# Reading a nanobody interface on a Finegoldia tyrosine kinase

The target is a non-specific protein-tyrosine kinase from Finegoldia, or possibly one domain of it: MKDKTLFNEQYKYLRTNVKFAGDGIKSIVVTSGYFGEGKTSVAANLAKSFALSNHKVVIVDMDLRRPSLRNFYDIDTEIGVTNVVVNKMDFNLAISHDESIWDLDIIHAGAIPPNANELVSSDSMKNFIRILEANYDYVIIDTPPIEAYSDAVVLSAICDATLLVYKVGETKKSDIEKSIDSIRNVNGNLIGLVRINEK

The starting binder is a 118-residue nanobody: QVQLQESGGGLVQPGGSLRLSCAASGSTFIIYAMGWYRQVPGKERELVATITTDGQKYFADSARGRFTISRGNAKNTVYLQMNNLKPEDTAVYYCWSKGYGYRSRSTWGQGTQVTVSS

Computed backbone of the complex, before any changes:
Amino acid sequence: MKDKTLFNEQYKYLRTNVKFAGDGIKSIVVTSGYFGEGKTSVAANLAKSFALSNHKVVIVDMDLRRPSLRNFYDIDTEIGVTNVVVNKMDFNLAISHDESIWDLDIIHAGAIPPNANELVSSDSMKNFIRILEANYDYVIIDTPPIEAYSDAVVLSAICDATLLVYKVGETKKSDIEKSIDSIRNVNGNLIGLVRINEK
Amino acid sequence: QVQLQESGGGLVQPGGSLRLSCAASGSTFIIYAMGWYRQVPGKERELVATITTDGQKYFADSARGRFTISRGNAKNTVYLQMNNLKPEDTAVYYCWSKGYGYRSRSTWGQGTQVTVSS
């Protein structure tokens, strides 16, 4: 009971920090250095915090290699990111709505593409993100870890802000610094580090 | 709330044709797109074809060139014309509709069986 209340307050603080990080931040990349560091959970809880604060929010599964957002939400369409970006389908077809959270929409990855890095770097992907920014107050983008793929780094250069997630006591300081450097080397706007305890 | 009713399924020989239809009804709803998915037992549901209110169409690779999709005059009806049917097309076919914009929802029909067998 008390832990749930403290957990919710932490995401209210994170939401506030995002709001004050800069005017006009709409698209937010959430990534980590390694697999299993809690990036998807952070993305989902941040999106929920914004939605519960009466903002129009979409959370997008940009882990086009190992998509996992379907594990968090009841997705009511099979059309996703790859259908919009590769097949040029209208983004409206990819929207799922979370019945438990009034202001939260979800776009899952869709089919795993043959060349995720080229797709993430494409003008079609940039246009997709801009369309979402025009239709939502916040666009929360869940991405693969930086150690495994450049996708999150590429997306950080396109989006307004980036959050880097790491586990307390497990992630080495030098690995966090490498991730920071990767984001900053492409002029990504790293607005914060998010620390996660396992328990 | 949107309700979808499929018809036109059945048994057909390889190389044959079927026309599926789906009618949408309900008191207050906005339909932006309609389409068809199919599901073989034990497999995930897969997209077959869609059509938007402005007439944009999409077909899965398995359907392209053999199937056509259209909307009826009332715009709340969708048709899937399936030609040159193959045993691989055997599935339950579900009508699908999608609302417009923020917080939009998908709606599914009960499904209609298509069986392609010699």

The site spans the target's nonpolar Ile79, Met89, Leu93 and Ile95, the helix residue Asn92, and charged residues including Asp76, Glu99, Asp103 and Asp105. The nanobody meets it with its three binding loops (CDR1, CDR2 and CDR3) and part of its framework. Numbering runs sequentially along each chain, without an antibody scheme.

All structures and outcomes here are computed, and none has been measured. Each design edits the template, meaning the best design so far.

## 1. Tyr100Ile

What does Tyr100Ile do in CDR3?

Prediction: It diminishes modelled binding and is dropped. Either side chain rests against target Asn92, but binder Gly101 loses its backbone hydrogen bond to that residue, and binder Tyr102 shifts away from target Lys56. New salt bridges from binder Arg105 to target Asp74 and Asp76 apparently do not compensate.

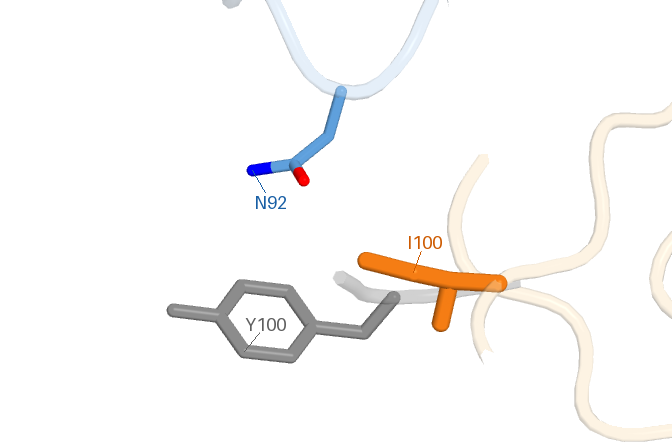
Tyr100Ile beside target Asn92, with the old side chain gray, the new one orange and the target blue. Dashes in these pictures mark polar contacts in a single prediction; the text counts only contacts that most of the models share.

## 2. Tyr102His

How does a smaller, more polar ring fare in CDR3, with Tyr102His?

Prediction: The design is far less likely to bind, by the model, so tyrosine stays. Tyr102 lies against target Lys56, Asp103, Asp105 and Tyr136 and hydrogen-bonds to Asp103. The variant cannot be placed reliably, so poorer packing is only a possible explanation.

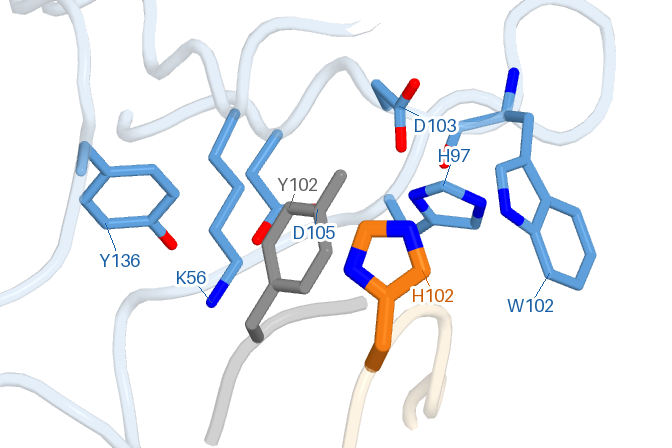
Tyr102His overlaid on the template's pose, near target Lys56, Asp103, Asp105 and Tyr136.

## 3. Tyr58Asn

What follows when Tyr58Asn trades a CDR2 ring for an amide?

Prediction: The design underperforms in silico and is set aside. Tyrosine reaches target Asn87 and Met89, whereas asparagine keeps only Met89. The shorter side chain probably covers too little of this loop.

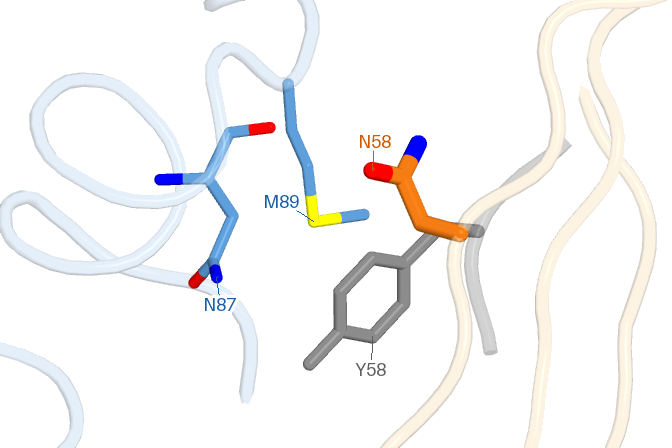
Tyr58Asn with target Asn87 and Met89.

## 4. Thr50Leu

How does the complex respond to Thr50Leu in CDR2?

Prediction: The edit is predicted to stabilize the complex, and it enters the template. Threonine grazes target Met89 and Leu93, and leucine also brushes Ile79. These contacts are light, but a longer side chain without a hydroxyl plausibly suits such nonpolar neighbours.

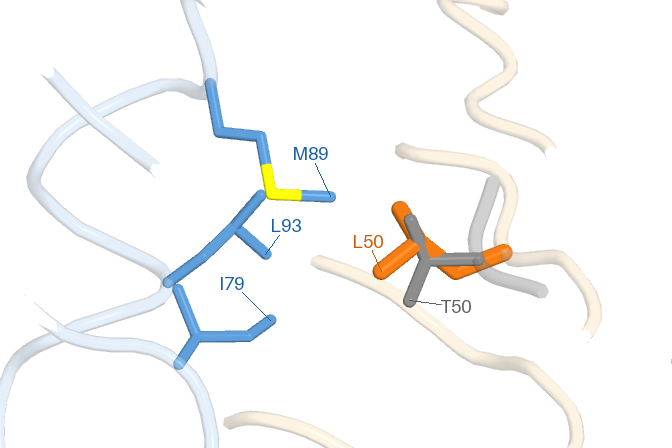
Thr50Leu facing target Ile79, Met89 and Leu93.

## 5. Tyr32Trp

What comes of enlarging a CDR1 ring with Tyr32Trp?

Prediction: A stronger binder is expected, and Trp32 joins Leu50 in the template. Tryptophan gives up tyrosine's hydrogen bond to target Asp90 but still lies against Asp90, Asn92 and Leu93. Meanwhile, binder Tyr58 gains a hydrogen bond to the target's Asp90 backbone and contact with Leu93. The benefit may therefore come partly from how neighbouring residues settle.

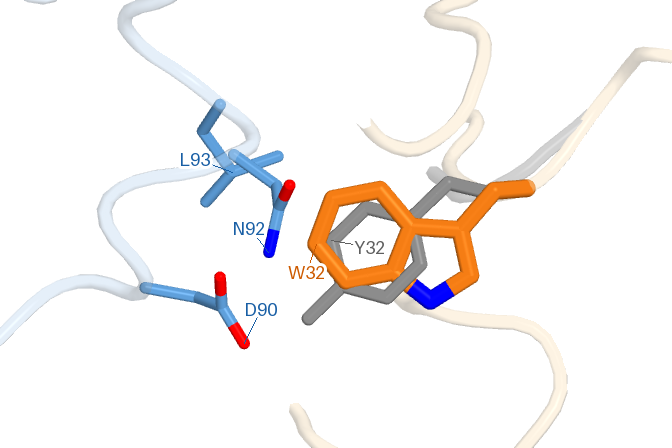
Tyr32Trp against target Asp90, Asn92 and Leu93.

## 6. Arg105Asn

What happens when Arg105Asn removes a charge from CDR3?

Prediction: The edit is predicted to diminish binding, so arginine remains. Arg105 forms a salt bridge with target Glu99 and a hydrogen bond to the backbone of target His97. Asparagine only skims target Asp76 and His97, which suggests that both reach and charge matter.

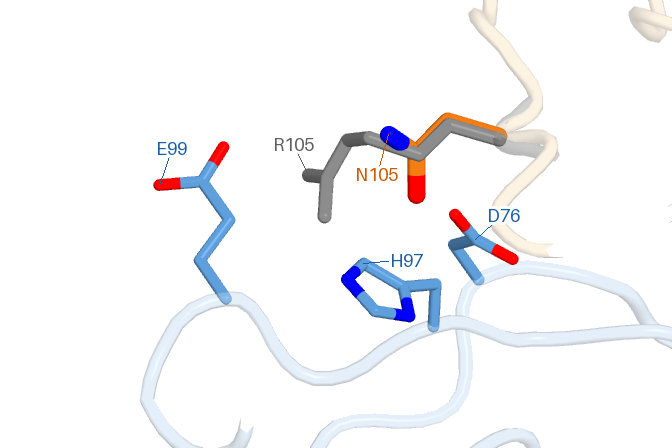
Arg105Asn near target Asp76, His97 and Glu99.

## 7. Gly101Ala

What difference does a methyl group make in CDR3, with Gly101Ala?

Prediction: It greatly destabilizes the modelled complex, and glycine is kept. The Gly101 backbone hydrogen-bonds to target Asn92, while the alanine variant has no dependable bound arrangement. Glycine allows backbone angles and close approaches that other residues resist, and this loop may need either.

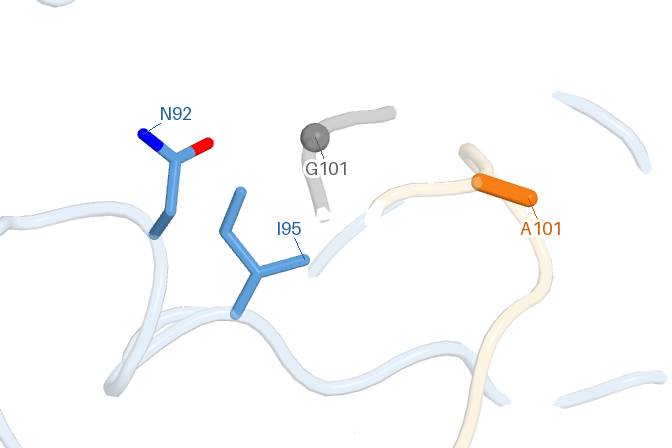
Gly101Ala overlaid on the template's pose, beside target Asn92 and Ile95.

## 8. Ser106His

How does Ser106His, further along CDR3, compare with the template?

Prediction: The two perform about equally in silico, so serine stays. Serine sits against target Asp76, with hydrogen bonds involving both residues' backbones, and histidine also hydrogen-bonds to Asp76. Elsewhere, binder Tyr102 gains a bond to the target's Asp103 backbone, while binder Arg105 loses its bond to target His97. Such shifts may cancel out.

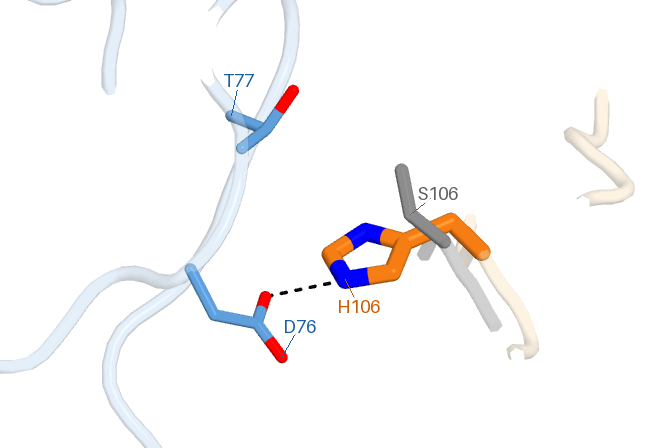
Ser106His with target Asp76 and Thr77.

## 9. Ser106Thr

What about Ser106Thr, which keeps the hydroxyl and adds a branch?

Prediction: This design is expected to be a weaker binder and is not retained. Threonine still touches target Asp76, but the hydrogen bonds disappear. Since histidine keeps such a bond and is tolerated, bonding to Asp76 seems to matter more than size.

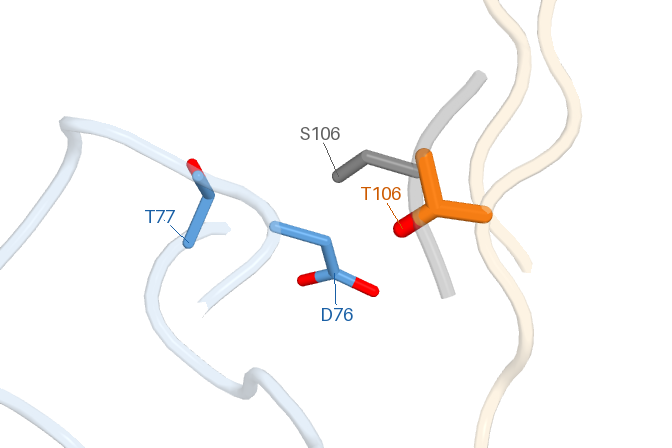
Ser106Thr with target Asp76 and Thr77.

## 10. Tyr100Gln

How does a flexible amide serve in CDR3, with Tyr100Gln?

Prediction: The design underperforms badly in silico, leaving the template unchanged. Tyrosine leans on target Asn92, and the variant's contacts are too uncertain to read. Together with the isoleucine result, this hints that the ring helps hold the loop against the target's helix.

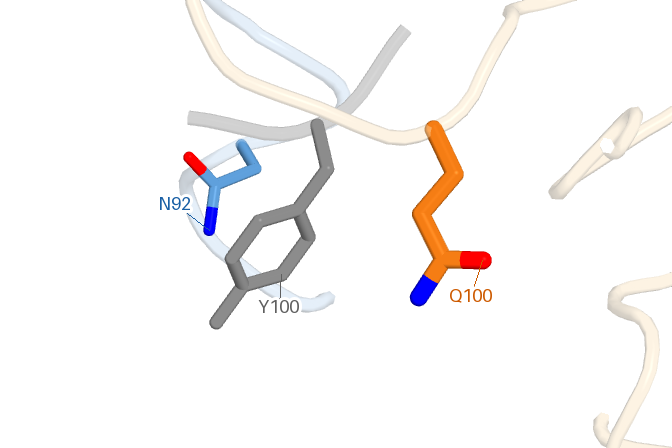
Tyr100Gln beside target Asn92.

## 11. Tyr102Glu

What is the effect of adding a negative charge with Tyr102Glu?

Prediction: Computed binding diminishes sharply, and the edit is discarded. In this template, tyrosine contacts target Lys56, Asp105 and Tyr136. Glutamate yields no trustworthy placement. It lacks the ring's surface and may be repelled by target Asp103 and Asp105, despite the nearby lysine.

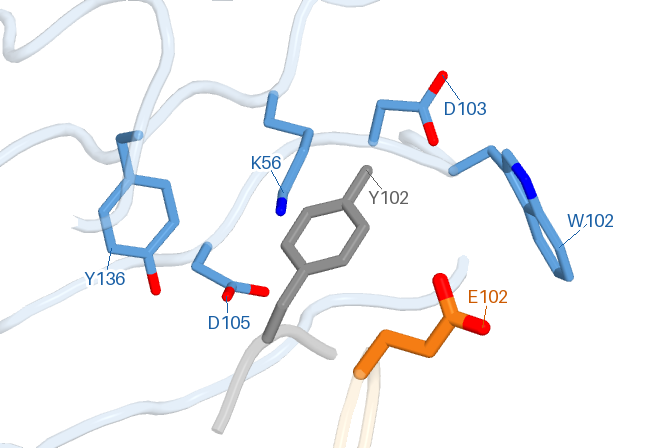
Tyr102Glu overlaid on the template's pose, among target Lys56, Asp103, Asp105 and Tyr136.

## 12. Ala33Tyr

What does the added bulk of Ala33Tyr do in CDR1?

Prediction: By the model, binding becomes much less likely, so alanine stays. Ala33 only just reaches target Leu93, and with tyrosine the model settles on no convincing complex. Crowding is a plausible cause, since a light contact need not mean there is room for a ring.

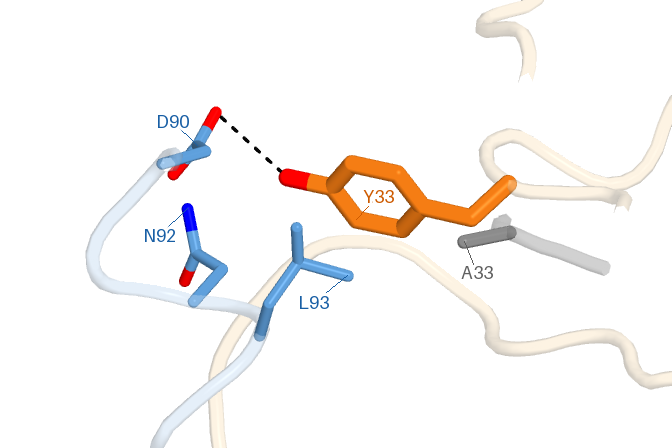
Ala33Tyr near target Asp90, Asn92 and Leu93.

## 13. Tyr102Phe

What happens when Tyr102Phe removes just the hydroxyl?

Prediction: The design outperforms the template in silico and replaces it. Phenylalanine keeps the contacts with target Lys56, Asp105 and Tyr136 and adds Asp103, although binder Arg103 loses its salt bridge to that aspartate. Despite its charges, this patch seems to prefer a nonpolar ring, which can lie against the carbon portions of the side chains.

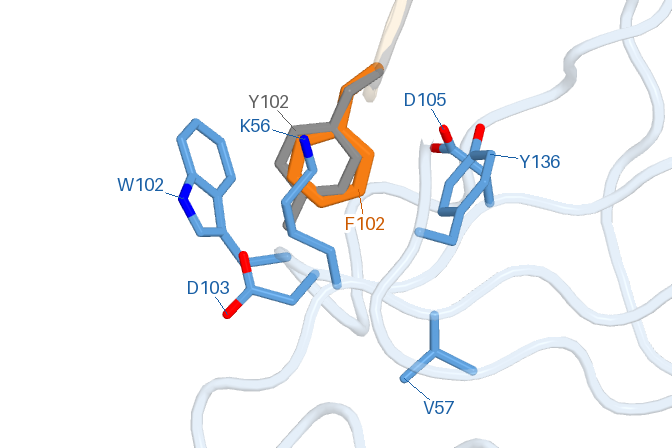
Tyr102Phe among target Lys56, Asp103, Asp105 and Tyr136.

## 14. Phe102Trp

How does a larger aromatic group compare here, with Phe102Trp?

Prediction: A weaker binder is expected, and phenylalanine is retained. Tryptophan touches the same target residues, Lys56, Asp103, Asp105 and Tyr136, so the contacts do not explain the difference.

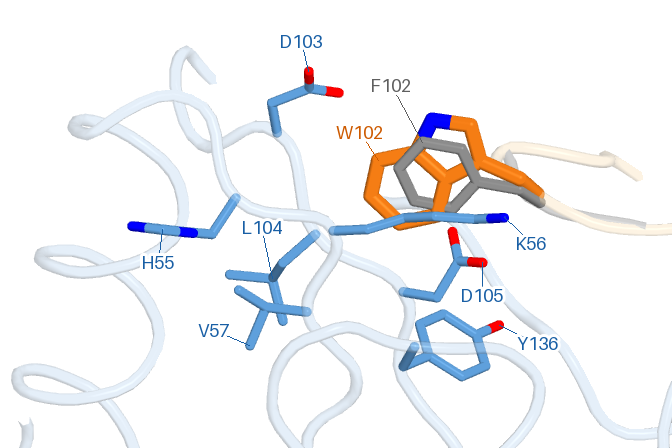
Phe102Trp among target Lys56, Asp103, Asp105 and Tyr136.

## 15. Leu50Thr

With Trp32 and Phe102 in place, what does the reversal Leu50Thr do?

Prediction: It destabilizes the computed complex, so leucine stays. Leu50 now rests against target Leu93, whereas threonine merely grazes Met89 and Leu93. Binder Trp108 also loses its hold on target Asp76 and Glu78. Although binder Leu47 and Tyr58 gain contacts, the result again points to the value of leucine's nonpolar reach.

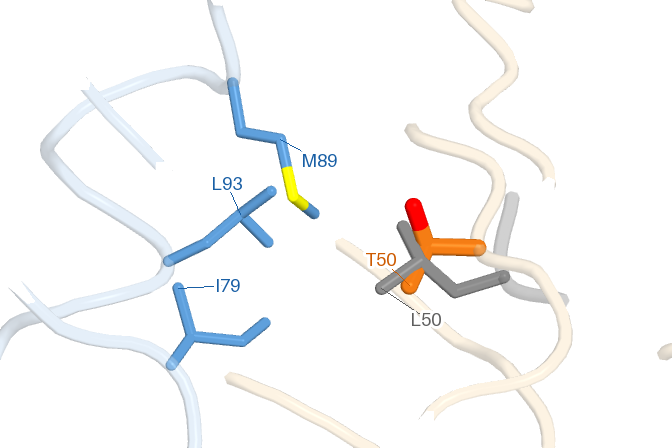
Leu50Thr facing target Ile79, Met89 and Leu93.

## 16. Leu50Phe

How does an aromatic side chain fare at this position, with Leu50Phe?

Prediction: The design is expected to be a far weaker binder and is dropped. Phenylalanine still meets target Leu93, but binder Lys98 loses its packing against target Ile95, as does binder Trp108 against target Glu78. The rigid ring may push other parts of the interface out of position.

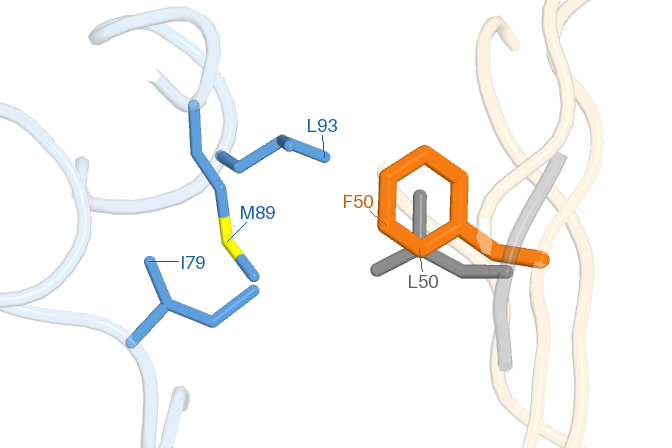
Leu50Phe facing target Ile79, Met89 and Leu93.

## What this target wants

The best design is Tyr32Trp + Thr50Leu + Tyr102Phe. It far outperforms the starting nanobody in silico, and its interface is modelled with confidence.

Its sequence: QVQLQESGGGLVQPGGSLRLSCAASGSTFIIWAMGWYRQVPGKERELVALITTDGQKYFADSARGRFTISRGNAKNTVYLQMNNLKPEDTAVYYCWSKGYGFRSRSTWGQGTQVTVSS

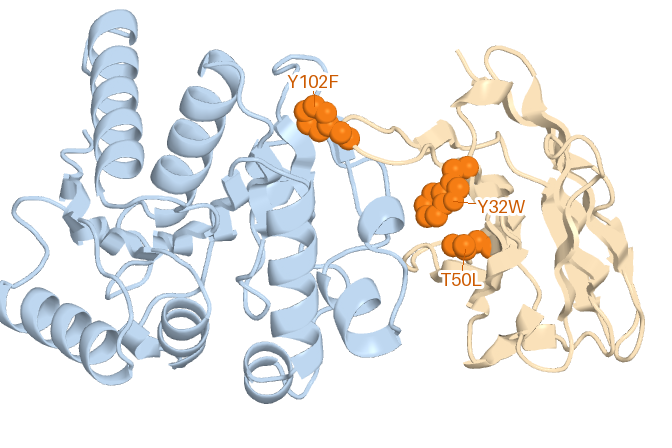
The final complex, with the target pale blue, the binder pale orange and the side chains from Tyr32Trp + Thr50Leu + Tyr102Phe as orange spheres.

The predictions favor surrounding target Leu93 with the binder's aromatic Trp32 and Tyr58 and a medium-sized aliphatic Leu50, while Ala33 stays small. Binder Tyr37, Trp96, Lys98 and Trp108 also make contacts, but no edit tests them.

In CDR3, they favor Tyr100 and a flexible Gly101 against target Asn92, and phenylalanine at 102 beside target Lys56 and Tyr136. Binder position 105 appears to need a long, positive side chain for target Glu99, and position 106 a residue that hydrogen-bonds to target Asp76.

On the binder, the predictions argue against rings at 33 or 50, giving up the rings at 58 or 100, adding a side chain at 101, and threonine at 106. At 102, histidine, glutamate and tryptophan are all best avoided.